# Substitutions in a nanobody against the UPF0102 protein BWY06_02922

The surface of interest on the bacterial UPF0102 protein BWY06_02922 spans parts of two helices, neighbouring strands and the adjoining loops. It mixes hydrophobic side chains with charges of both signs. The binder is a nanobody (VHH) of 121 residues.

Target sequence: MKRGRLGEELAAGHLMRAGWTLCARNWRAGRAGEIDIIAWDGDILVFVEVKTASTTRYGHPVTWVDARKQAQLAKLAELFVAQEDPVFSAMRFDVITIDAEKKPPAITHLVDAFRPDAAGRAG

Starting nanobody sequence: QVQLQESGGGLEQPGGSLRLSCATSGVISRLKQVGWYRQAPGKQRELVATFTEGDKIVYADFVEGRFTISRDNAKNTVYLQMNGLRPEDTAVYYCHAVLDRGRRRPPEHYWGQGTQVTVSS

Backbone model:
């Protein structure tokens, strides 16, 4: 199994055990890219970036997402909303980091990891 | 609408076994998820086991291979075989189903009334 695929499977399982319902996985918007997981936390629509950390030097997973990636995810979320016209109470961006070097793999879930207005987006 | 009716709960000794059943009023193969949650006193409801899309199964970590979820599509029934029961498995067990409403709306969640499982300490 590819490392990225395993990380996404672990993240999906984590979310379902937390009571979330998956909406889409690896949702692609052509050349704009893809969102790893889109899920419902109740009626909150959550866009989830999954990071598989194989190089965590200090035993801590990297949960941060740089501004370029934040802007990309925000754009992809806009495209998803335009395409599917979902009805939600709120929208949120989360990050899940999988440390595959640990046994068992360690899962870190950062809820509400970033707000895209810093990338010049009207929310 | 999906109606769910659990049965099979009861009192067991540590190490014992129970088989829970959940009869559904809907076509089980049309459900996005169907499975089992539990709630112990003073705790939040937590996933035990569920069928998901593509006939995949998810188990909670605490199951540790002791429980097996199965289903009979012809009878629209989902089962939870519970082996190696422990006192900490004491809870009300709820059948749970999710009906997909497309990507536009949050999926609909349905719950049974629950069946009590008690494992003596």
């Amino acid at each position: 199994m590819k490392r990225g695929r395993l990380g996404e499977e672990l993240a999906a399982g984590h979310l379902m055990r937390a009571g979330w319902t998956l909406c889409a996985r690896n949702w692609r918007a052509g050349r704009a890219g893809e969102i790893d997981i889109i899920a419902w936390d109740g009626d909150i629509l959550v866009f989830v970036e999954v990071k598989t950390a194989s190089t965590t030097r200090y035993g801590h997973p990297v949960t941060w997402v740089d501004a370029r990636k934040q802007a990309q995810l925000a754009k992809l979320a806009e495209l998803f909303v335009a395409q599917e016209d979902p009805v939600f109470s709120a929208m949120r961006f989360d990050v899940i980091t999988i440390d595959a070097e640990k046994k068992p793999p360690a899962i870190t879930h950062l809820v509400d990891a970033f707000r895209p207005d810093a990338a010049g987006r009207a929310g | 609408q999906v109606q769910l009716q659990e049965s099979g709960g009861g009192l067991e000794q540590p190490g014992g076994s129970l088989r829970l059943s959940c009869a559904t009023s809907g076509v089980i193969s049309r459900l996005k998820q169907v499975g089992w949650y539990r709630q112990a006193p003073g705790k939040q409801r937590e996933l035990v086991a569920t069928f998901t899309e593509g006939d995949k199964i998810v188990y909670a970590d605490f199951v540790e291979g002791r429980f097996t979820i199965s289903r009979d599509n012809a009878k629209n029934t989902v089962y939870l075989q519970m082996n190696g029961l422990r006192p900490e498995d004491t809870a009300v067990y709820y059948c749970h189903a999710v009906l997909d409403r497309g990507r536009r709306r949050p999926p609909e969640h349905y719950w049974g009334q629950g069946t009590q499982v008690t494992v003596s300490s």

On the target, the helices contribute E9, G13, M16, R17, F80 and E84, and the strands contribute T21 through R25, W27 and W40. The loops add G19, W20, G42, D43 and D85 through V87.

All structures and changes in binding described here are computational predictions, and none has been checked by measurement. Numbering runs sequentially along each chain and follows no antibody scheme. Each round modifies the running best, initially the starting nanobody, which cannot be placed on the target with confidence.

## 1. R103P

The predicted affinity conferred by R103P, in the binder's CDR3, trails that of the running best. Proline removes a long, positively charged side chain and restricts the loop's backbone. Neither design has a reliable pose, so the loss cannot be traced to a contact. R103 stays.

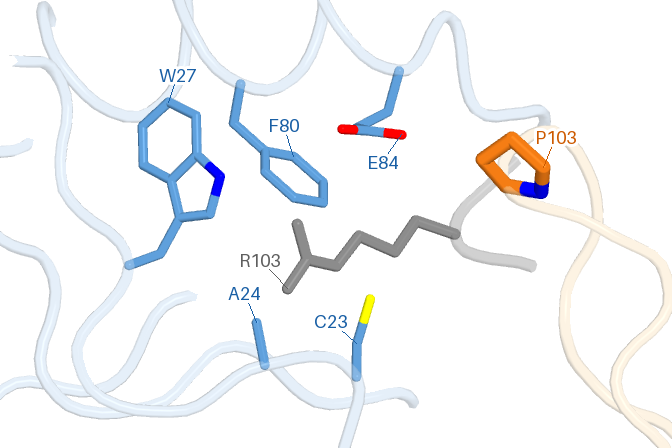
R103P is shown with the old side chain in gray, the new one in orange, and target C23, A24, W27, F80 and E84 in blue. In every panel, a dashed line is a polar contact in that particular model; the description keeps to bonds found in a majority of the models.

## 2. K56R

The K56R change in CDR2 is predicted to be roughly neutral for binding. Arginine keeps the positive charge of lysine but spreads it over a flat guanidinium group. The binding geometry remains uncertain, and the starting design remains the running best.

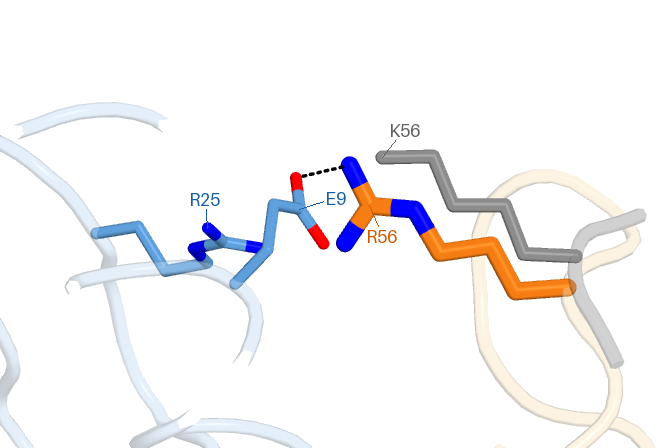
K56R is shown with target E9 and R25.

## 3. R103S

After R103S, the binder is expected to lose affinity relative to the running best. Serine is small and polar and lacks proline's constraint on the CDR3 backbone. Although no dependable contacts are available, the two losses suggest that the missing arginine matters more than added stiffness. The substitution is dropped.

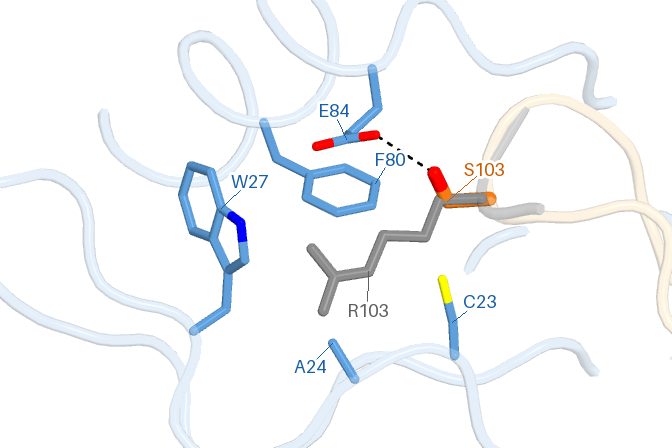
R103S is shown with target C23, A24, W27, F80 and E84.

## 4. K32R

If K32R is made in CDR1, the running best is predicted to remain the better binder. Charge is conserved, so the bulk or hydrogen-bonding geometry of arginine may be responsible, though there is no settled pose to test this against. K32 is retained.

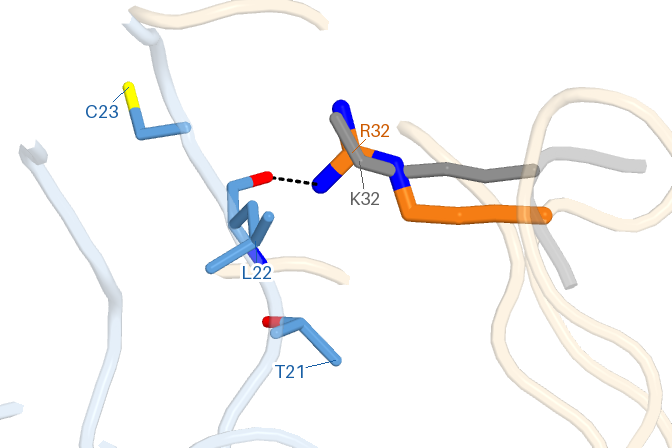
K32R is shown with target T21, L22 and C23.

## 5. R104K

The computed affinity conferred by R104K about equals that of the running best. This CDR3 position appears to accept either basic side chain, at least while the nanobody's placement is unresolved. The running best does not change.

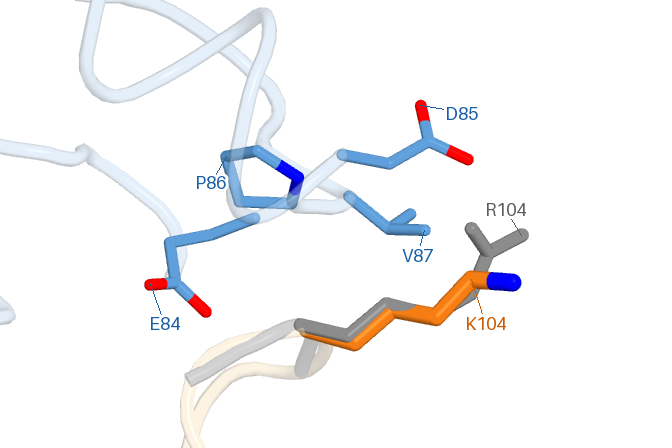
R104K is shown with target E84, D85, P86 and V87.

## 6. R104A/R105Q/P107V

The R104A/R105Q/P107V change hurts predicted binding. It strips two positive charges from CDR3 and exchanges a proline for a β-branched valine. With simultaneous substitutions and no trustworthy interface, the loss cannot be assigned to any one of them. None is carried forward.

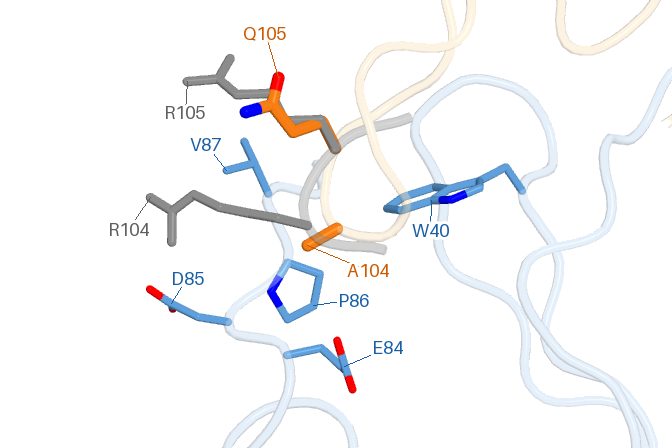
R104A and R105Q are shown with target W40, E84, D85, P86 and V87.

## 7. R103W

After R103W, the binder shows a modelled loss in affinity, and the running best stands. Tryptophan offers a large aromatic surface but no charge. The pose is still undefined, but the result suggests that bulk alone cannot replace arginine at this point in CDR3.

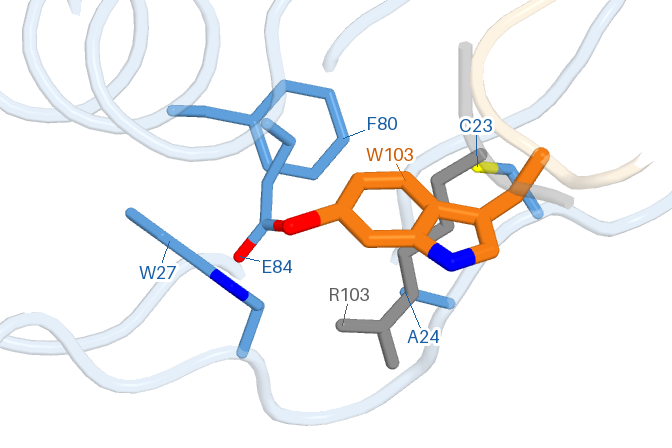
R103W is shown with target C23, A24, W27, F80 and E84.

## 8. R103T/R105S/P107A

If R103T/R105S/P107A goes ahead, the running best is expected to bind better than the variant. Two CDR3 arginines become small hydroxyl-bearing residues and a proline becomes alanine, without a clear pose emerging. The loss agrees with the earlier replacements of R103, although the other substitutions may contribute. The set is discarded.

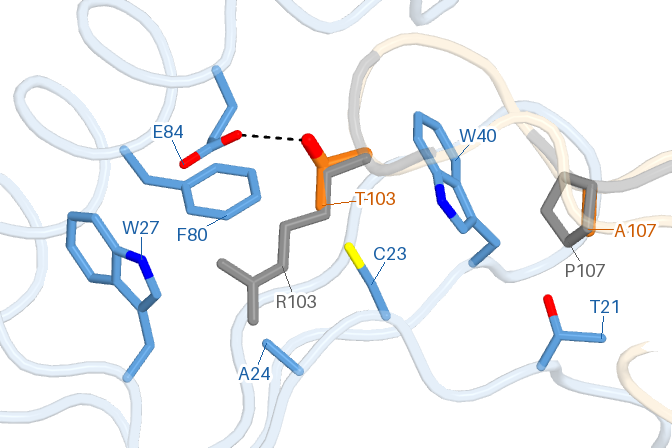
R103T and P107A are shown with target T21, C23, A24, W27, W40, F80 and E84.

## 9. K32L

The predicted affinity with K32L falls short of that of the running best. Leucine replaces the flexible, amine-tipped CDR1 side chain with a branched hydrocarbon. Because arginine also fares worse, the position may favor both the slim shape and the amine of lysine, an inference made without reliable contacts. K32 stays.

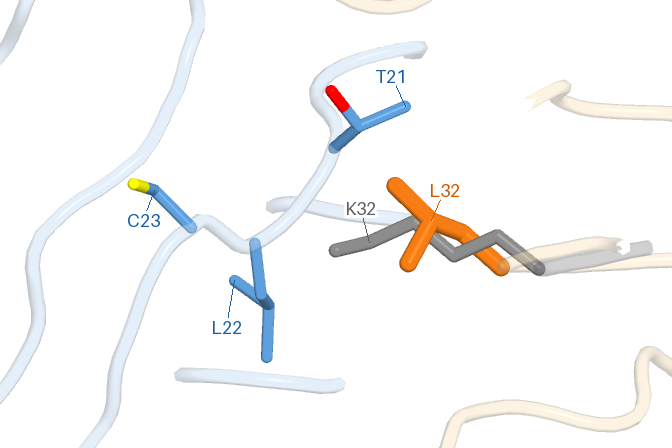
K32L is shown with target T21, L22 and C23.

## 10. K32L/R104F/P106Y

The K32L/R104F/P106Y change is computed to weaken binding and is set aside. It adds two aromatic rings to CDR3 alongside the CDR1 leucine, and the placement remains uncertain. K32L is unfavorable alone, so the round says little about either ring individually.

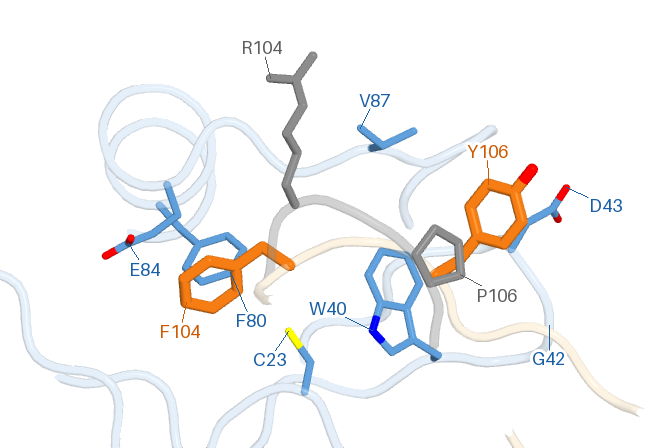
R104F and P106Y are shown with target C23, W40, G42, D43, F80, E84 and V87.

## 11. P106I

After P106I, the binder is predicted to have lower affinity than the running best. Isoleucine keeps this CDR3 position nonpolar but gives up the ring that constrains the backbone. Proline's shape may therefore matter, though no credible pose shows how. P106 is kept.

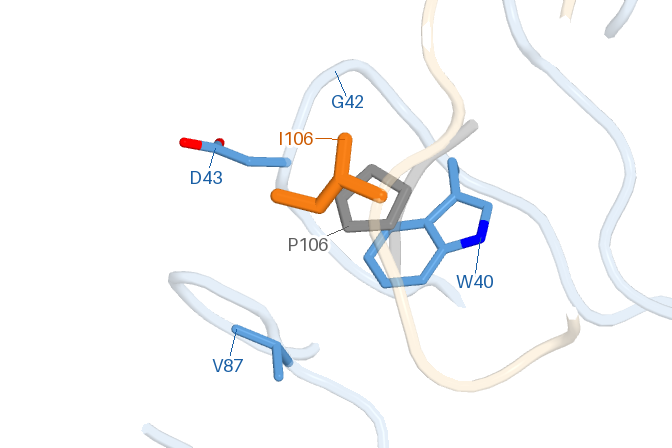
P106I is shown with target W40, G42, D43 and V87.

## 12. Y59T

If Y59T is made in CDR2, the running best is approximately matched in predicted binding. Exchanging a large phenol for a small hydroxyl-bearing side chain has little effect, which suggests that the ring contributes little in this still unplaced design. The starting sequence is retained.

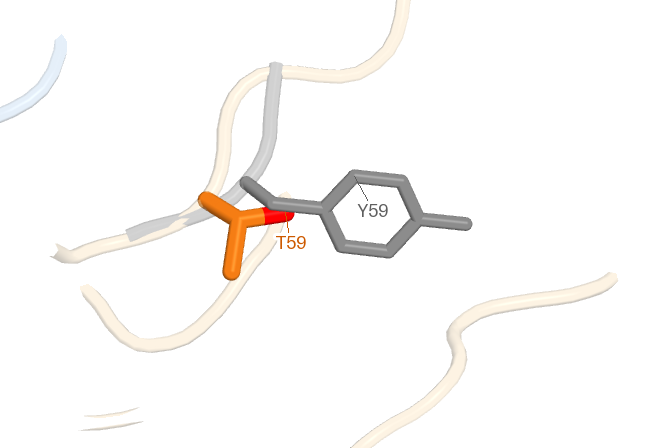
Y59T is shown with no target residue near enough to be drawn.

## 13. P107G

The predicted affinity conferred by P107G far exceeds that of the running best. For the first time the nanobody takes a well-defined pose, in which the backbone of G107 in CDR3 hydrogen-bonds to target T21, a strand residue.

Proline has a restricted backbone and no amide hydrogen, whereas glycine can donate a hydrogen bond and adopt unusual backbone angles. That freedom, or the absence of a side chain, plausibly lets CDR3 lie against the strand. Valine and alanine gave no such gain, although both came with other substitutions. The P107G variant becomes the running best.

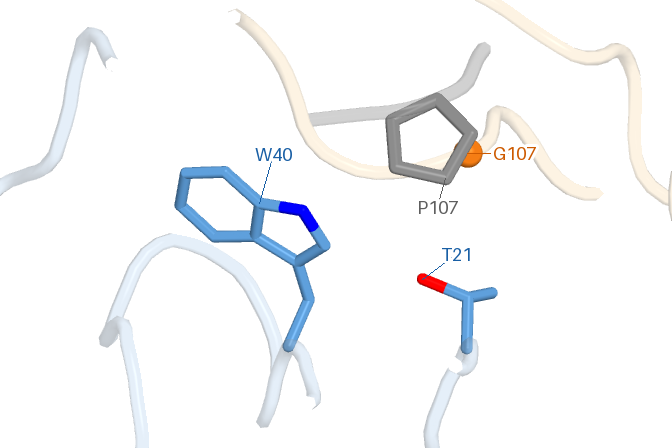
P107G is shown with target T21 and W40.

## 14. K56R/V58H/R104K

The K56R/V58H/R104K change helps predicted binding. In CDR2, K56 forms a salt bridge with target E9 while lying near the like charge of target R25. R56 keeps that bridge and now rests against R25, although it also comes close to another positive residue, target R5. Nearby, V58 only grazes target M16, whereas the larger H58 fits against G13 and M16 of the target helix and hydrogen-bonds to its R17.

In CDR3, K104 preserves the arginine's salt bridge with target D85 and its backbone-to-backbone hydrogen bond with target V87. It gives up a hydrogen bond to the D85 backbone and gains packing against V87.

K56R and R104K were each about neutral alone, which makes H58 a plausible source of the gain. Those rounds preceded P107G, however, so no substitution is isolated in this background. All three enter the running best.

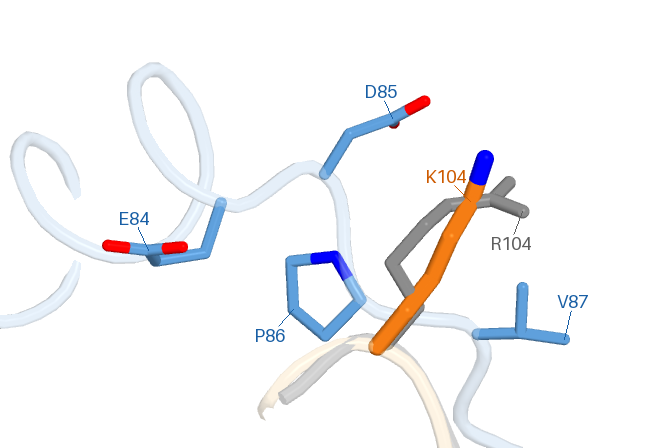
R104K is shown with target E84, D85, P86 and V87.

## 15. R105F

After R105F, the binder shows a predicted gain in affinity over the running best. R105 in CDR3 engages the target through a hydrogen bond from its backbone to W40, with no salt bridge for its charge. F105 trades that bond for packing against target V87. An aromatic ring probably suits this nonpolar loop residue better than a charged group that is costly to remove from water. R105F is carried forward.

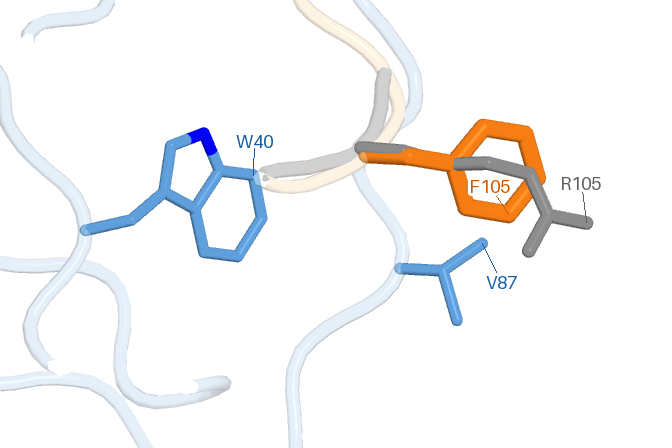
R105F is shown with target W40 and V87.

## 16. P106T

If P106T goes ahead, the running best is predicted to be the better binder by a wide margin. P106 in CDR3 lies against target W40, a common and favorable pairing of proline with an aromatic ring. With threonine, the nanobody can no longer be placed reliably.

Both β-branched replacements, isoleucine earlier and threonine here, fare worse than proline. Its ring may both shape the loop and supply the surface that meets W40. P106 is retained.

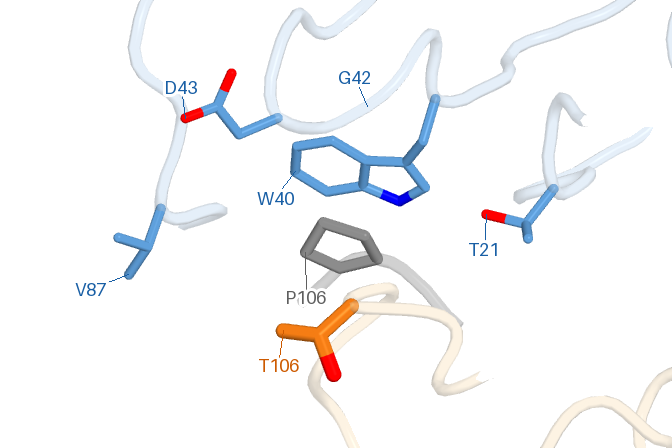
P106T is shown with the variant laid onto the earlier design's pose, beside target T21, W40, G42, D43 and V87.

## 17. G107L

The modelled affinity conferred by G107L falls far below that of the running best. The pose shifts: in place of glycine's bond to target T21, L107 makes a backbone hydrogen bond to target D41 and leans on target V111.

The cost extends beyond CDR3. Binder Q33 loses its packing against target M16, framework Y37 loses its hydrogen bond to the M16 backbone, and binder R56 loses its salt bridge with target E9. Leucine is probably too bulky or too restricted for the earlier arrangement, and its new local contacts do not appear to compensate. G107 stays.

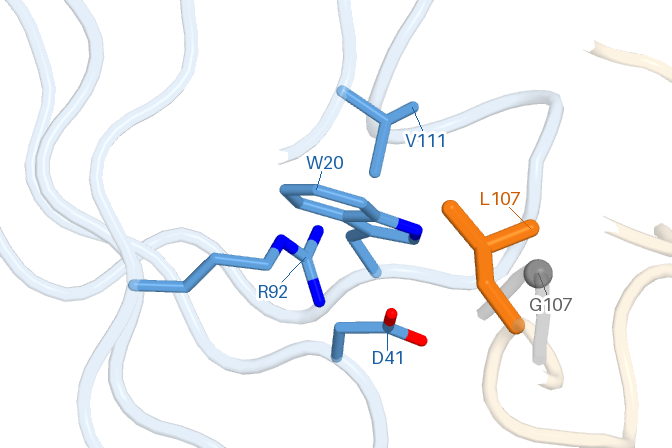
G107L is shown with the old binder laid onto the new pose, beside target W20, D41, R92 and V111.

## 18. E53R

The E53R change is predicted to hurt binding severely. E53 in CDR2 forms a salt bridge with target R25, while R53 finds no consistent contact with the target. Reversing the charge removes that pairing and probably adds repulsion, since binder R56 already sits near R25. The substitution is rejected.

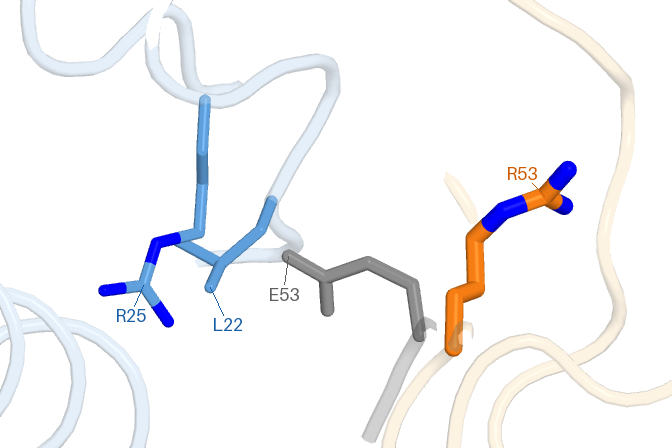
E53R is shown with target L22 and R25.

## The final design and what the target favors

The best design overall comes from round 15 and carries K56R/V58H/R104K/R105F/P107G. It is predicted to bind far better than the starting nanobody, and its interface is modelled with confidence.

Final nanobody sequence: QVQLQESGGGLEQPGGSLRLSCATSGVISRLKQVGWYRQAPGKQRELVATFTEGDRIHYADFVEGRFTISRDNAKNTVYLQMNGLRPEDTAVYYCHAVLDRGRKFPGEHYWGQGTQVTVSS

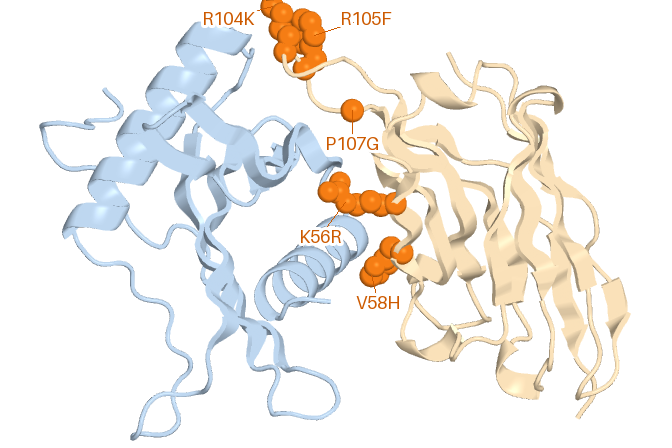
The whole final complex is shown with the target in pale blue, the binder in pale orange and the side chains that differ from the start as orange spheres.

The predictions favor a CDR3 that combines positive charge, nonpolar packing and a particular backbone shape. Binder R103 lies against target C23, F80 and E84 and forms a salt bridge with E84, a dual role that may explain why proline, serine and tryptophan all fall short. Position 104 suits a basic residue that pairs with target D85 while its backbone bonds to target V87, and position 105 favors phenylalanine against that same valine. Proline is preferred at 106, against target W40, and glycine at 107, beside target T21. Binder V98 and H109 also contact T21, and H109 hydrogen-bonds to the backbone of target G19, though neither was varied.

The rest of the modelled interface centres on target M16 and R25. Binder Q33, T52 and H58 gather around M16, with H58 also covering target G13. From the framework, Y37 bonds to the M16 backbone and L47 rests on target R17, whose hydrogen bond to H58 is absent from the final model. Target R25 takes a hydrogen bond from binder T52 and favors an acidic partner at 53, while target E9 pairs with a basic residue at 56. Lysine is preferred at 32, where it hydrogen-bonds to the backbone of target L22.

The predictions thus argue against replacing binder K32 or R103, placing a positive charge at 53, or disturbing the proline and glycine at 106 and 107. They favor charges matched to target E9, R25, E84 and D85, together with close packing over target M16, W40 and V87.